Antibody Fv variants against a winged helix regulator

The target is a winged helix family transcriptional regulator from Erysipelotrichaceae: MKNTLIINDLNKEVEINGKIVLLTKKEYDLLYYLYQNPNQVLSKAQIIEKIWNDECEDTSNTIYCQIYQLRKKIEPDLKHPRFILTMRGFGYKFLQ

The starting Fv, with heavy (HC) and light (LC) chains each numbered sequentially: VH: QVQLKQSGPGLVQPSQSLSITCTVSGFSLTSFAVHWVRQSPGKGLEWLGLIDENGYIDYSPAFISRLSISEDNSKSQVFFKMNSLQADDTAIYFCARTIDFPDSDFFEYWGQGTSVTVSS VL: DIVMTQSQKFMSTTVGDRVSITCKASQNVFDYLAWYQQKPGQSPKLLIYSITTRHTGVPDRFTGSGSGTDFTLTISNMQSEDLADYFCQQSLFISRVTFGGGTKLEIK

The predicted pose of the binder on its target:
Amino acid sequence: MKNTLIINDLNKEVEINGKIVLLTKKEYDLLYYLYQNPNQVLSKAQIIEKIWNDECEDTSNTIYCQIYQLRKKIEPDLKHPRFILTMRGFGYKFLQ
Amino acid sequence: QVQLKQSGPGLVQPSQSLSITCTVSGFSLTSFAVHWVRQSPGKGLEWLGLIDENGYIDYSPAFISRLSISEDNSKSQVFFKMNSLQADDTAIYFCARTIDFPDSDFFEYWGQGTSVTVSS
Amino acid sequence: DIVMTQSQKFMSTTVGDRVSITCKASQNVFDYLAWYQQKPGQSPKLLIYSITTRHTGVPDRFTGSGSGTDFTLTISNMQSEDLADYFCQQSLFISRVTFGGGTKLEIK
């Protein structure tokens, strides 16, 4: 079974297997940044600077929480993520 | 059938090195991370480090200066070495395998433990 | 580091009782919470992970509950073989696992 992810950036809408998935602004921005850079590792520092550049909070905790929340909404199987892979020590990768 | 078997010395002189081999069966080191945890009366359970399914290695900051973890996938073995042991390194040392869940380091299977005493 | 606190170091109980062991995290750990049982001379044994999911072979009398920072392991109908130490554990950070100090359960 193929899992599909479609993003309409004009509407800020994400569709998983034909069904609209509602994301928060941070979840969408994170997903879209990874999506625009498929099959390559984006470092934790790159993601933090891109998504949380103007924040004063502890961004290490924020990125882990955002990845967790995002996966819960888009991954067909949390045990074996289809779209967002962790590259421990390097960052995260979106699989097209 | 998953099993982690530990070997290594139980009595170590101060300033010497501890080496433990964790031999795994029933799973591949390319599919699961293996972590190291010790247990002592004064400090309880302490996480020490890991080697993951991709060969990435990380250490607890408290031990990074004297801890080395490596593996030989062809022999299904993970190697733990800690240098410059002192009396407060006396503990039971465990290797443990995670559950099959990403970014979630819960330990489903544990080795039998290696009781290490650092003589004063 | 995320500090896991088990404020009760010792608990006395009797067979048949309902026992609740608490664990508090210094910050929200979401679902990244597990409980372990350890009997004297043995390795820890995974009881519950993701707050509420029983590991294979764990009796139904063990239940996990809680959310955010406050978590509870409940043993209903306490049995003599449940004499053990119990530890909570968080794994929110990939390389920064921490454990609670443990709660020793004793039969009166």

All structures and binding effects here are predicted by computer, not measured in a laboratory.

Q: LC Phe93 rests against target Asn61 and Tyr64. What does LC F93I do?

A: Predicted affinity rises, and this design becomes the running best. Isoleucine touches the same helix residues, so the ring seems unnecessary, though the contacts do not explain the gain.

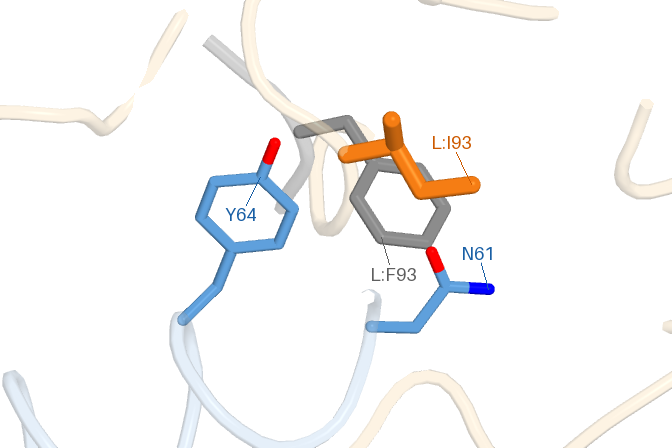
LC F93I beside target Asn61 and Tyr64, with the old side chain gray, the new one orange and target residues blue. The close-ups each come from a single predicted structure, whose polar contacts are dashed; the text goes by what most predictions agree on, which may be fewer bonds.

Q: HC Tyr56 lies against target Arg88 and Gly89, and LC Ile94 against target Tyr64 and Arg88. How does HC Y56E + LC I94Y fare?

A: Computed binding goes down sharply. Neither new side chain can be placed reliably, leaving the cause unclear.

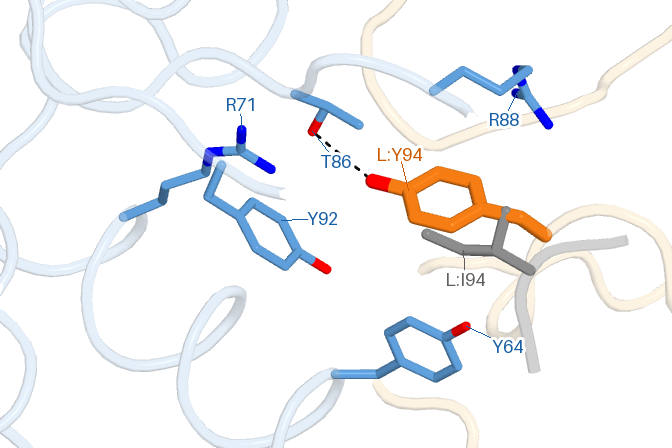
LC I94Y with target Tyr64, Arg88 and nearby residues.

Q: HC Leu50 touches target Arg88, while HC Asp103 forms a salt bridge with target Arg71 and a hydrogen bond with Thr86. What about HC L50Q + D103S?

A: It is expected to be a much weaker binder. The new geometry is uncertain. Serine cannot form the salt bridge, a plausible cost, but neither edit is tested alone.

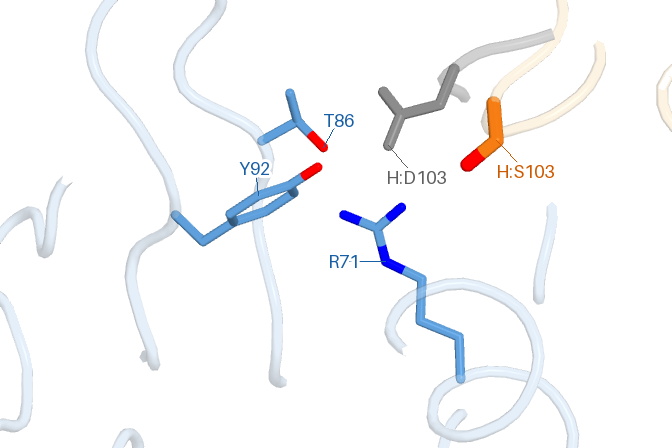
HC D103S, overlaid on the earlier pose, with target Arg71, Thr86 and Tyr92.

Q: With HC Leu50 against target Arg88 and LC Ile93 against target Asn61 and Tyr64, what follows from HC L50E + LC I93K?

A: Predicted affinity falls steeply. Both edits put charges at nonpolar contacts, which may be costly, but the model offers no dependable placement for either.

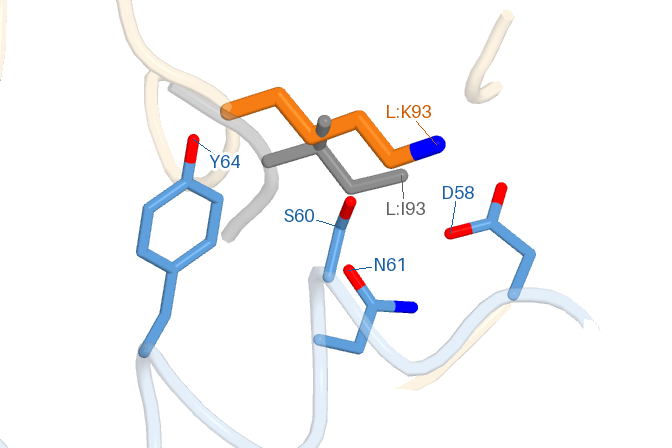
LC I93K near target Asp58, Asn61 and Tyr64.

Q: HC Ser104 has no lasting target contact, and LC Phe30 touches target Cys65. How does HC S104Y + LC F30M compare?

A: It comes out ahead in the prediction, and both edits carry forward. The tyrosine meets target Lys79, while the flexible methionine spans target Cys65, Tyr68 and Gln69. Neighboring HC loop contacts rearrange, and LC Leu92 reaches target Tyr64. Broader packing from either edit may account for the gain.

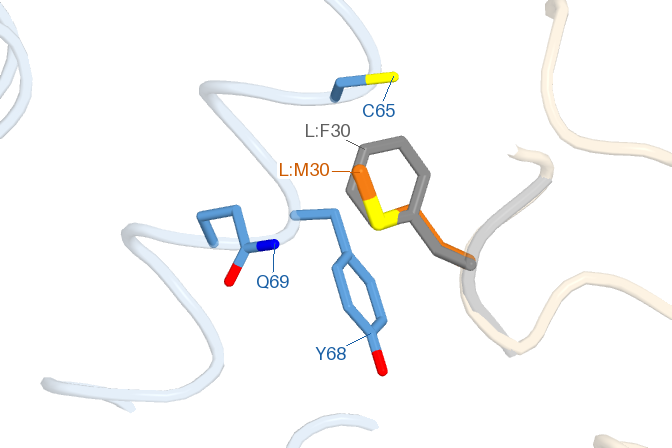
LC F30M with target Cys65, Tyr68 and Gln69, the old binder overlaid on the new pose.

Q: LC Asp31 sits against target Tyr68. What happens with LC D31Y?

A: Predicted affinity is far lower. The binder shifts, the tyrosine meets target Cys65 instead, and the backbone of HC Asp100 loses its hydrogen bond to target His80. Added bulk or lost charge could be responsible.

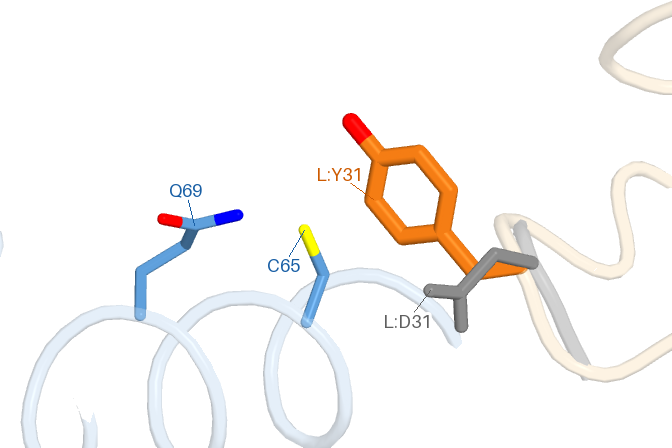
LC D31Y with target Cys65 and Gln69, the old binder overlaid on the new pose.

Q: What about HC L50I + LC D31Y, where the old residues touch target Arg88 and Tyr68, respectively?

A: This design comes out far behind the running best in the prediction. Both positions keep their partners, but hydrogen bonds to target His80 and Arg88 disappear elsewhere. LC D31Y is costly alone, so it probably contributes here.

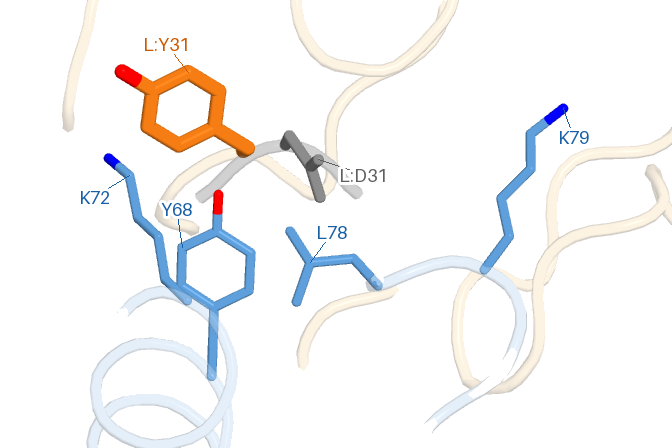
LC D31Y among target Tyr68, Lys72, Leu78 and Lys79.

Q: HC Tyr56 covers target Arg88 and Gly89. What is the effect of HC Y56R?

A: Computed binding goes down a long way. The new arginine lies against target Phe90, and HC Asp52 loses its salt bridge to target Arg88. A positive charge probably sits poorly beside that target arginine.

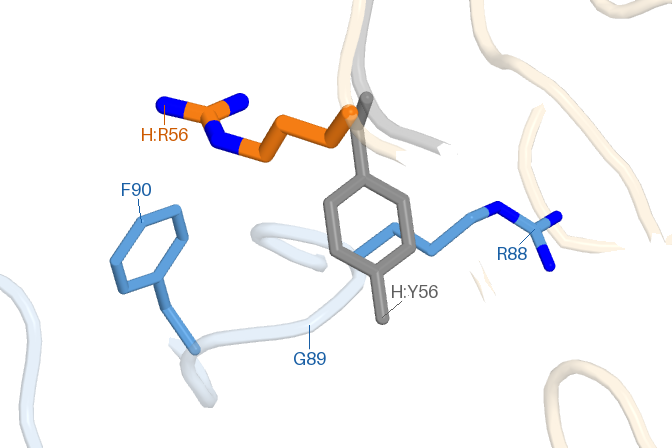
HC Y56R with target Arg88, Gly89 and Phe90.

Q: How does LC D31M fare, replacing the aspartate against target Tyr68?

A: Predicted affinity falls sharply. Methionine keeps that contact, but the HC Asp100 backbone bond to target His80 is lost. Nonpolar packing apparently cannot replace a small acidic side chain here.

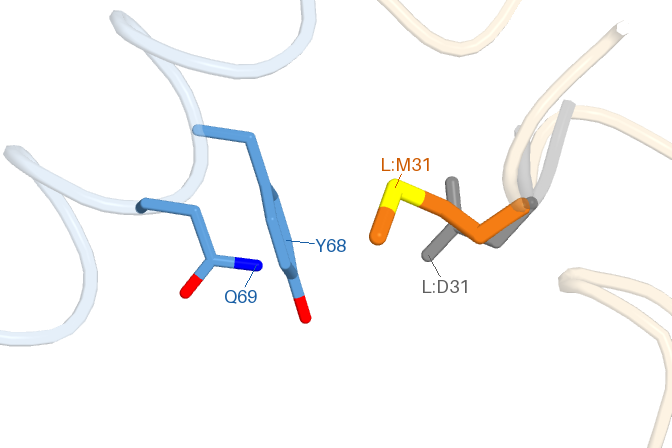
LC D31M with target Tyr68 and Gln69, the old binder overlaid on the new pose.

Q: LC Thr53 makes no consistent target contact, and LC Ile93 touches target Asn61 and Tyr64. What does LC T53D + I93Q do?

A: It is expected to be a much stronger binder and becomes the running best. The aspartate forms a salt bridge with target Lys79. The glutamine leaves target Tyr64 but stays against Asn61 and hydrogen bonds to it. Both pairings are chemically complementary, and their contributions cannot be separated.

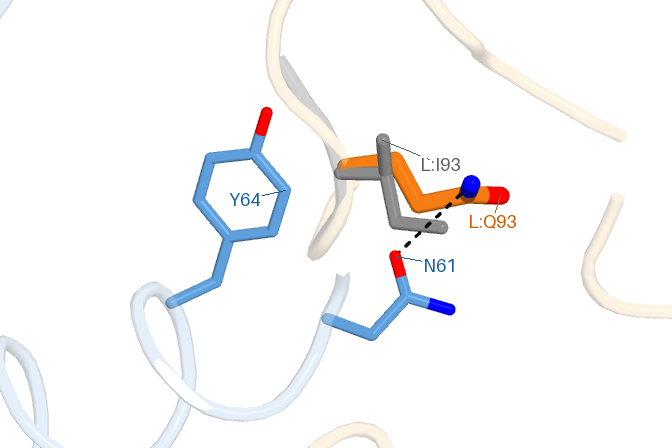
LC I93Q with target Asn61 and Tyr64.

Q: HC Tyr56 rests on target Arg88 and Gly89, and LC Ser95 hydrogen bonds to that arginine. What comes of HC Y56E + LC S95Y?

A: Predicted affinity is much lower. The new tyrosine contacts both target residues and bonds to the Arg88 backbone, but the glutamate finds no stable partner. HC Leu50 and Asp52 both lose target Arg88, which likely outweighs the new contacts.

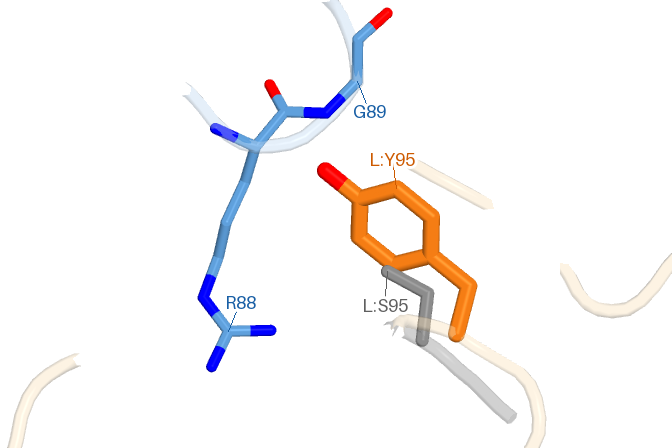
LC S95Y with target Arg88 and Gly89.

Q: HC Asp100 bonds through its backbone to target His80, and LC Ile94 touches target Tyr64 and Arg88. How does HC D100S + LC I94Q compare?

A: Predicted affinity is about unchanged, and neither edit is kept. The serine only grazes target His80. The glutamine hydrogen bonds to target Tyr92 and, through its backbone, to Arg88, while LC Ser95 loses its bond to that arginine. Gains and losses may cancel.

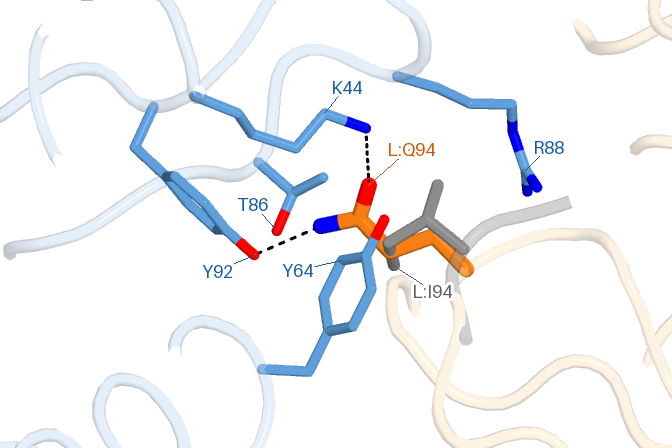
LC I94Q among target Tyr64, Thr86, Arg88 and Tyr92.

Q: LC Asp31 and Tyr32 both lie against target Tyr68. What happens with LC D31R + Y32P?

A: The design comes out far behind in the prediction. Arginine hydrogen bonds to target Tyr68, but proline makes no lasting contact. The reversed charge, the missing ring or a constrained backbone could each contribute.

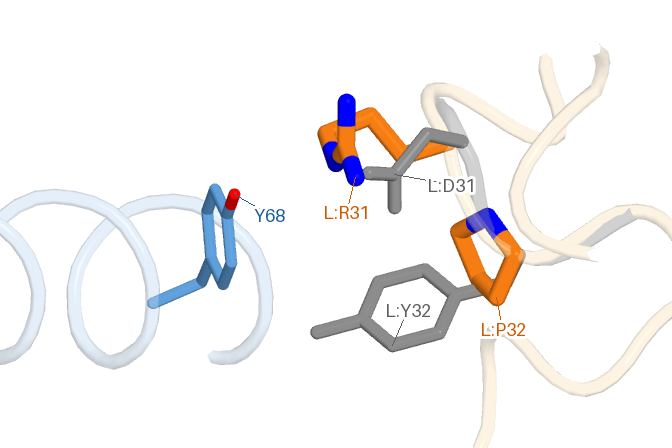
LC D31R + Y32P with target Tyr68, the old binder overlaid on the new pose.

Q: HC Tyr104 leans on target Lys79, and HC Asp105 forms a salt bridge with target Arg88. What does HC Y104M + D105I do?

A: Computed binding goes down steeply. Methionine merely brushes target Tyr68, and isoleucine has no regular partner. HC Leu50 and LC Ser95 also lose target Arg88, suggesting that the network around it loosens.

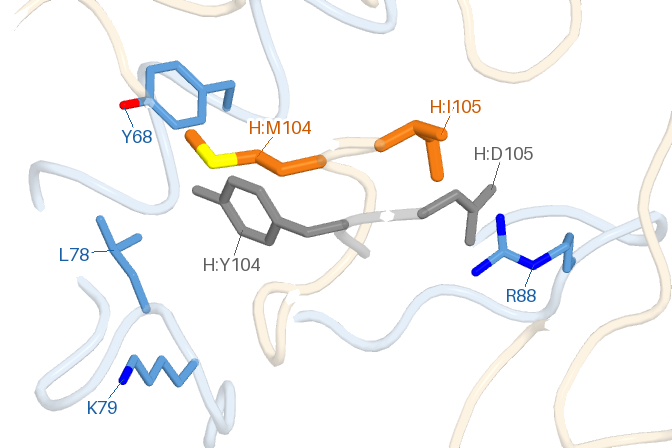
HC Y104M + D105I with target Tyr68, Lys79 and Arg88.

Q: HC Phe101 touches target Lys79 and His80, and LC Asp31 touches target Tyr68. How does HC F101Y + LC D31N fare?

A: It is expected to be a weaker binder. The contacts stay the same and offer no explanation. Lost negative charge would fit every replacement of LC Asp31, although the added hydroxyl on the HC ring may also matter.

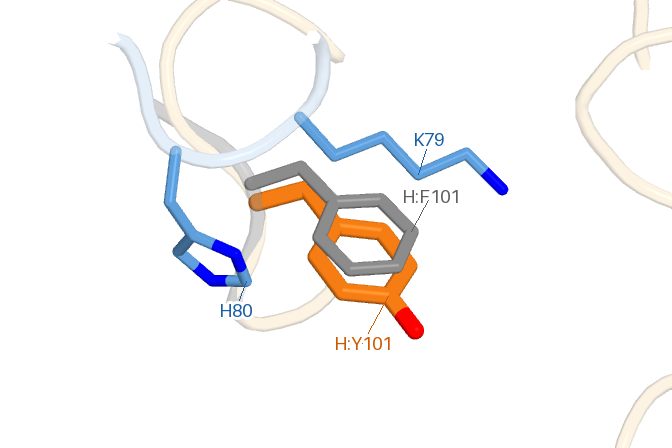
HC F101Y with target Lys79 and His80.

The best design overall carries HC S104Y + LC F30M + LC T53D + LC F93Q, and its predicted affinity is far higher than that of the start: VH: QVQLKQSGPGLVQPSQSLSITCTVSGFSLTSFAVHWVRQSPGKGLEWLGLIDENGYIDYSPAFISRLSISEDNSKSQVFFKMNSLQADDTAIYFCARTIDFPDYDFFEYWGQGTSVTVSS VL: DIVMTQSQKFMSTTVGDRVSITCKASQNVMDYLAWYQQKPGQSPKLLIYSITDRHTGVPDRFTGSGSGTDFTLTISNMQSEDLADYFCQQSLQISRVTFGGGTKLEIK

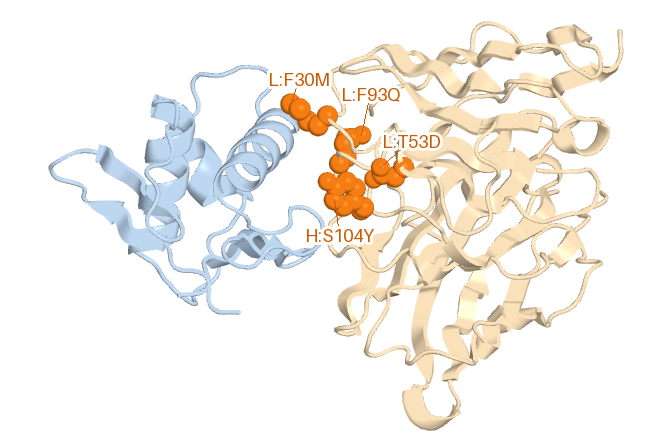
The final complex, with the target pale blue, the binder pale orange and side chains that differ from the start as orange spheres.

The predictions favor acidic side chains facing this target's basic residues: HC Asp52 and Asp105 for target Arg88, HC Asp103 for target Arg71, and LC Asp53 for target Lys79. Around these salt bridges they favor nonpolar or aromatic packing, with HC Leu50 and Tyr56 against target Arg88, and HC Phe101 and Tyr104 against target Lys79. Along the target helix, the preferred design offers a flexible LC Met30, a small acidic LC Asp31, an aromatic LC Tyr32 and a hydrogen-bonding LC Gln93, though several of these preferences rest on paired edits.

The predictions argue against replacing LC Asp31, putting a positive charge at HC position 56, or giving up the salt bridges to target Arg71 and Arg88, even when new contacts form in exchange.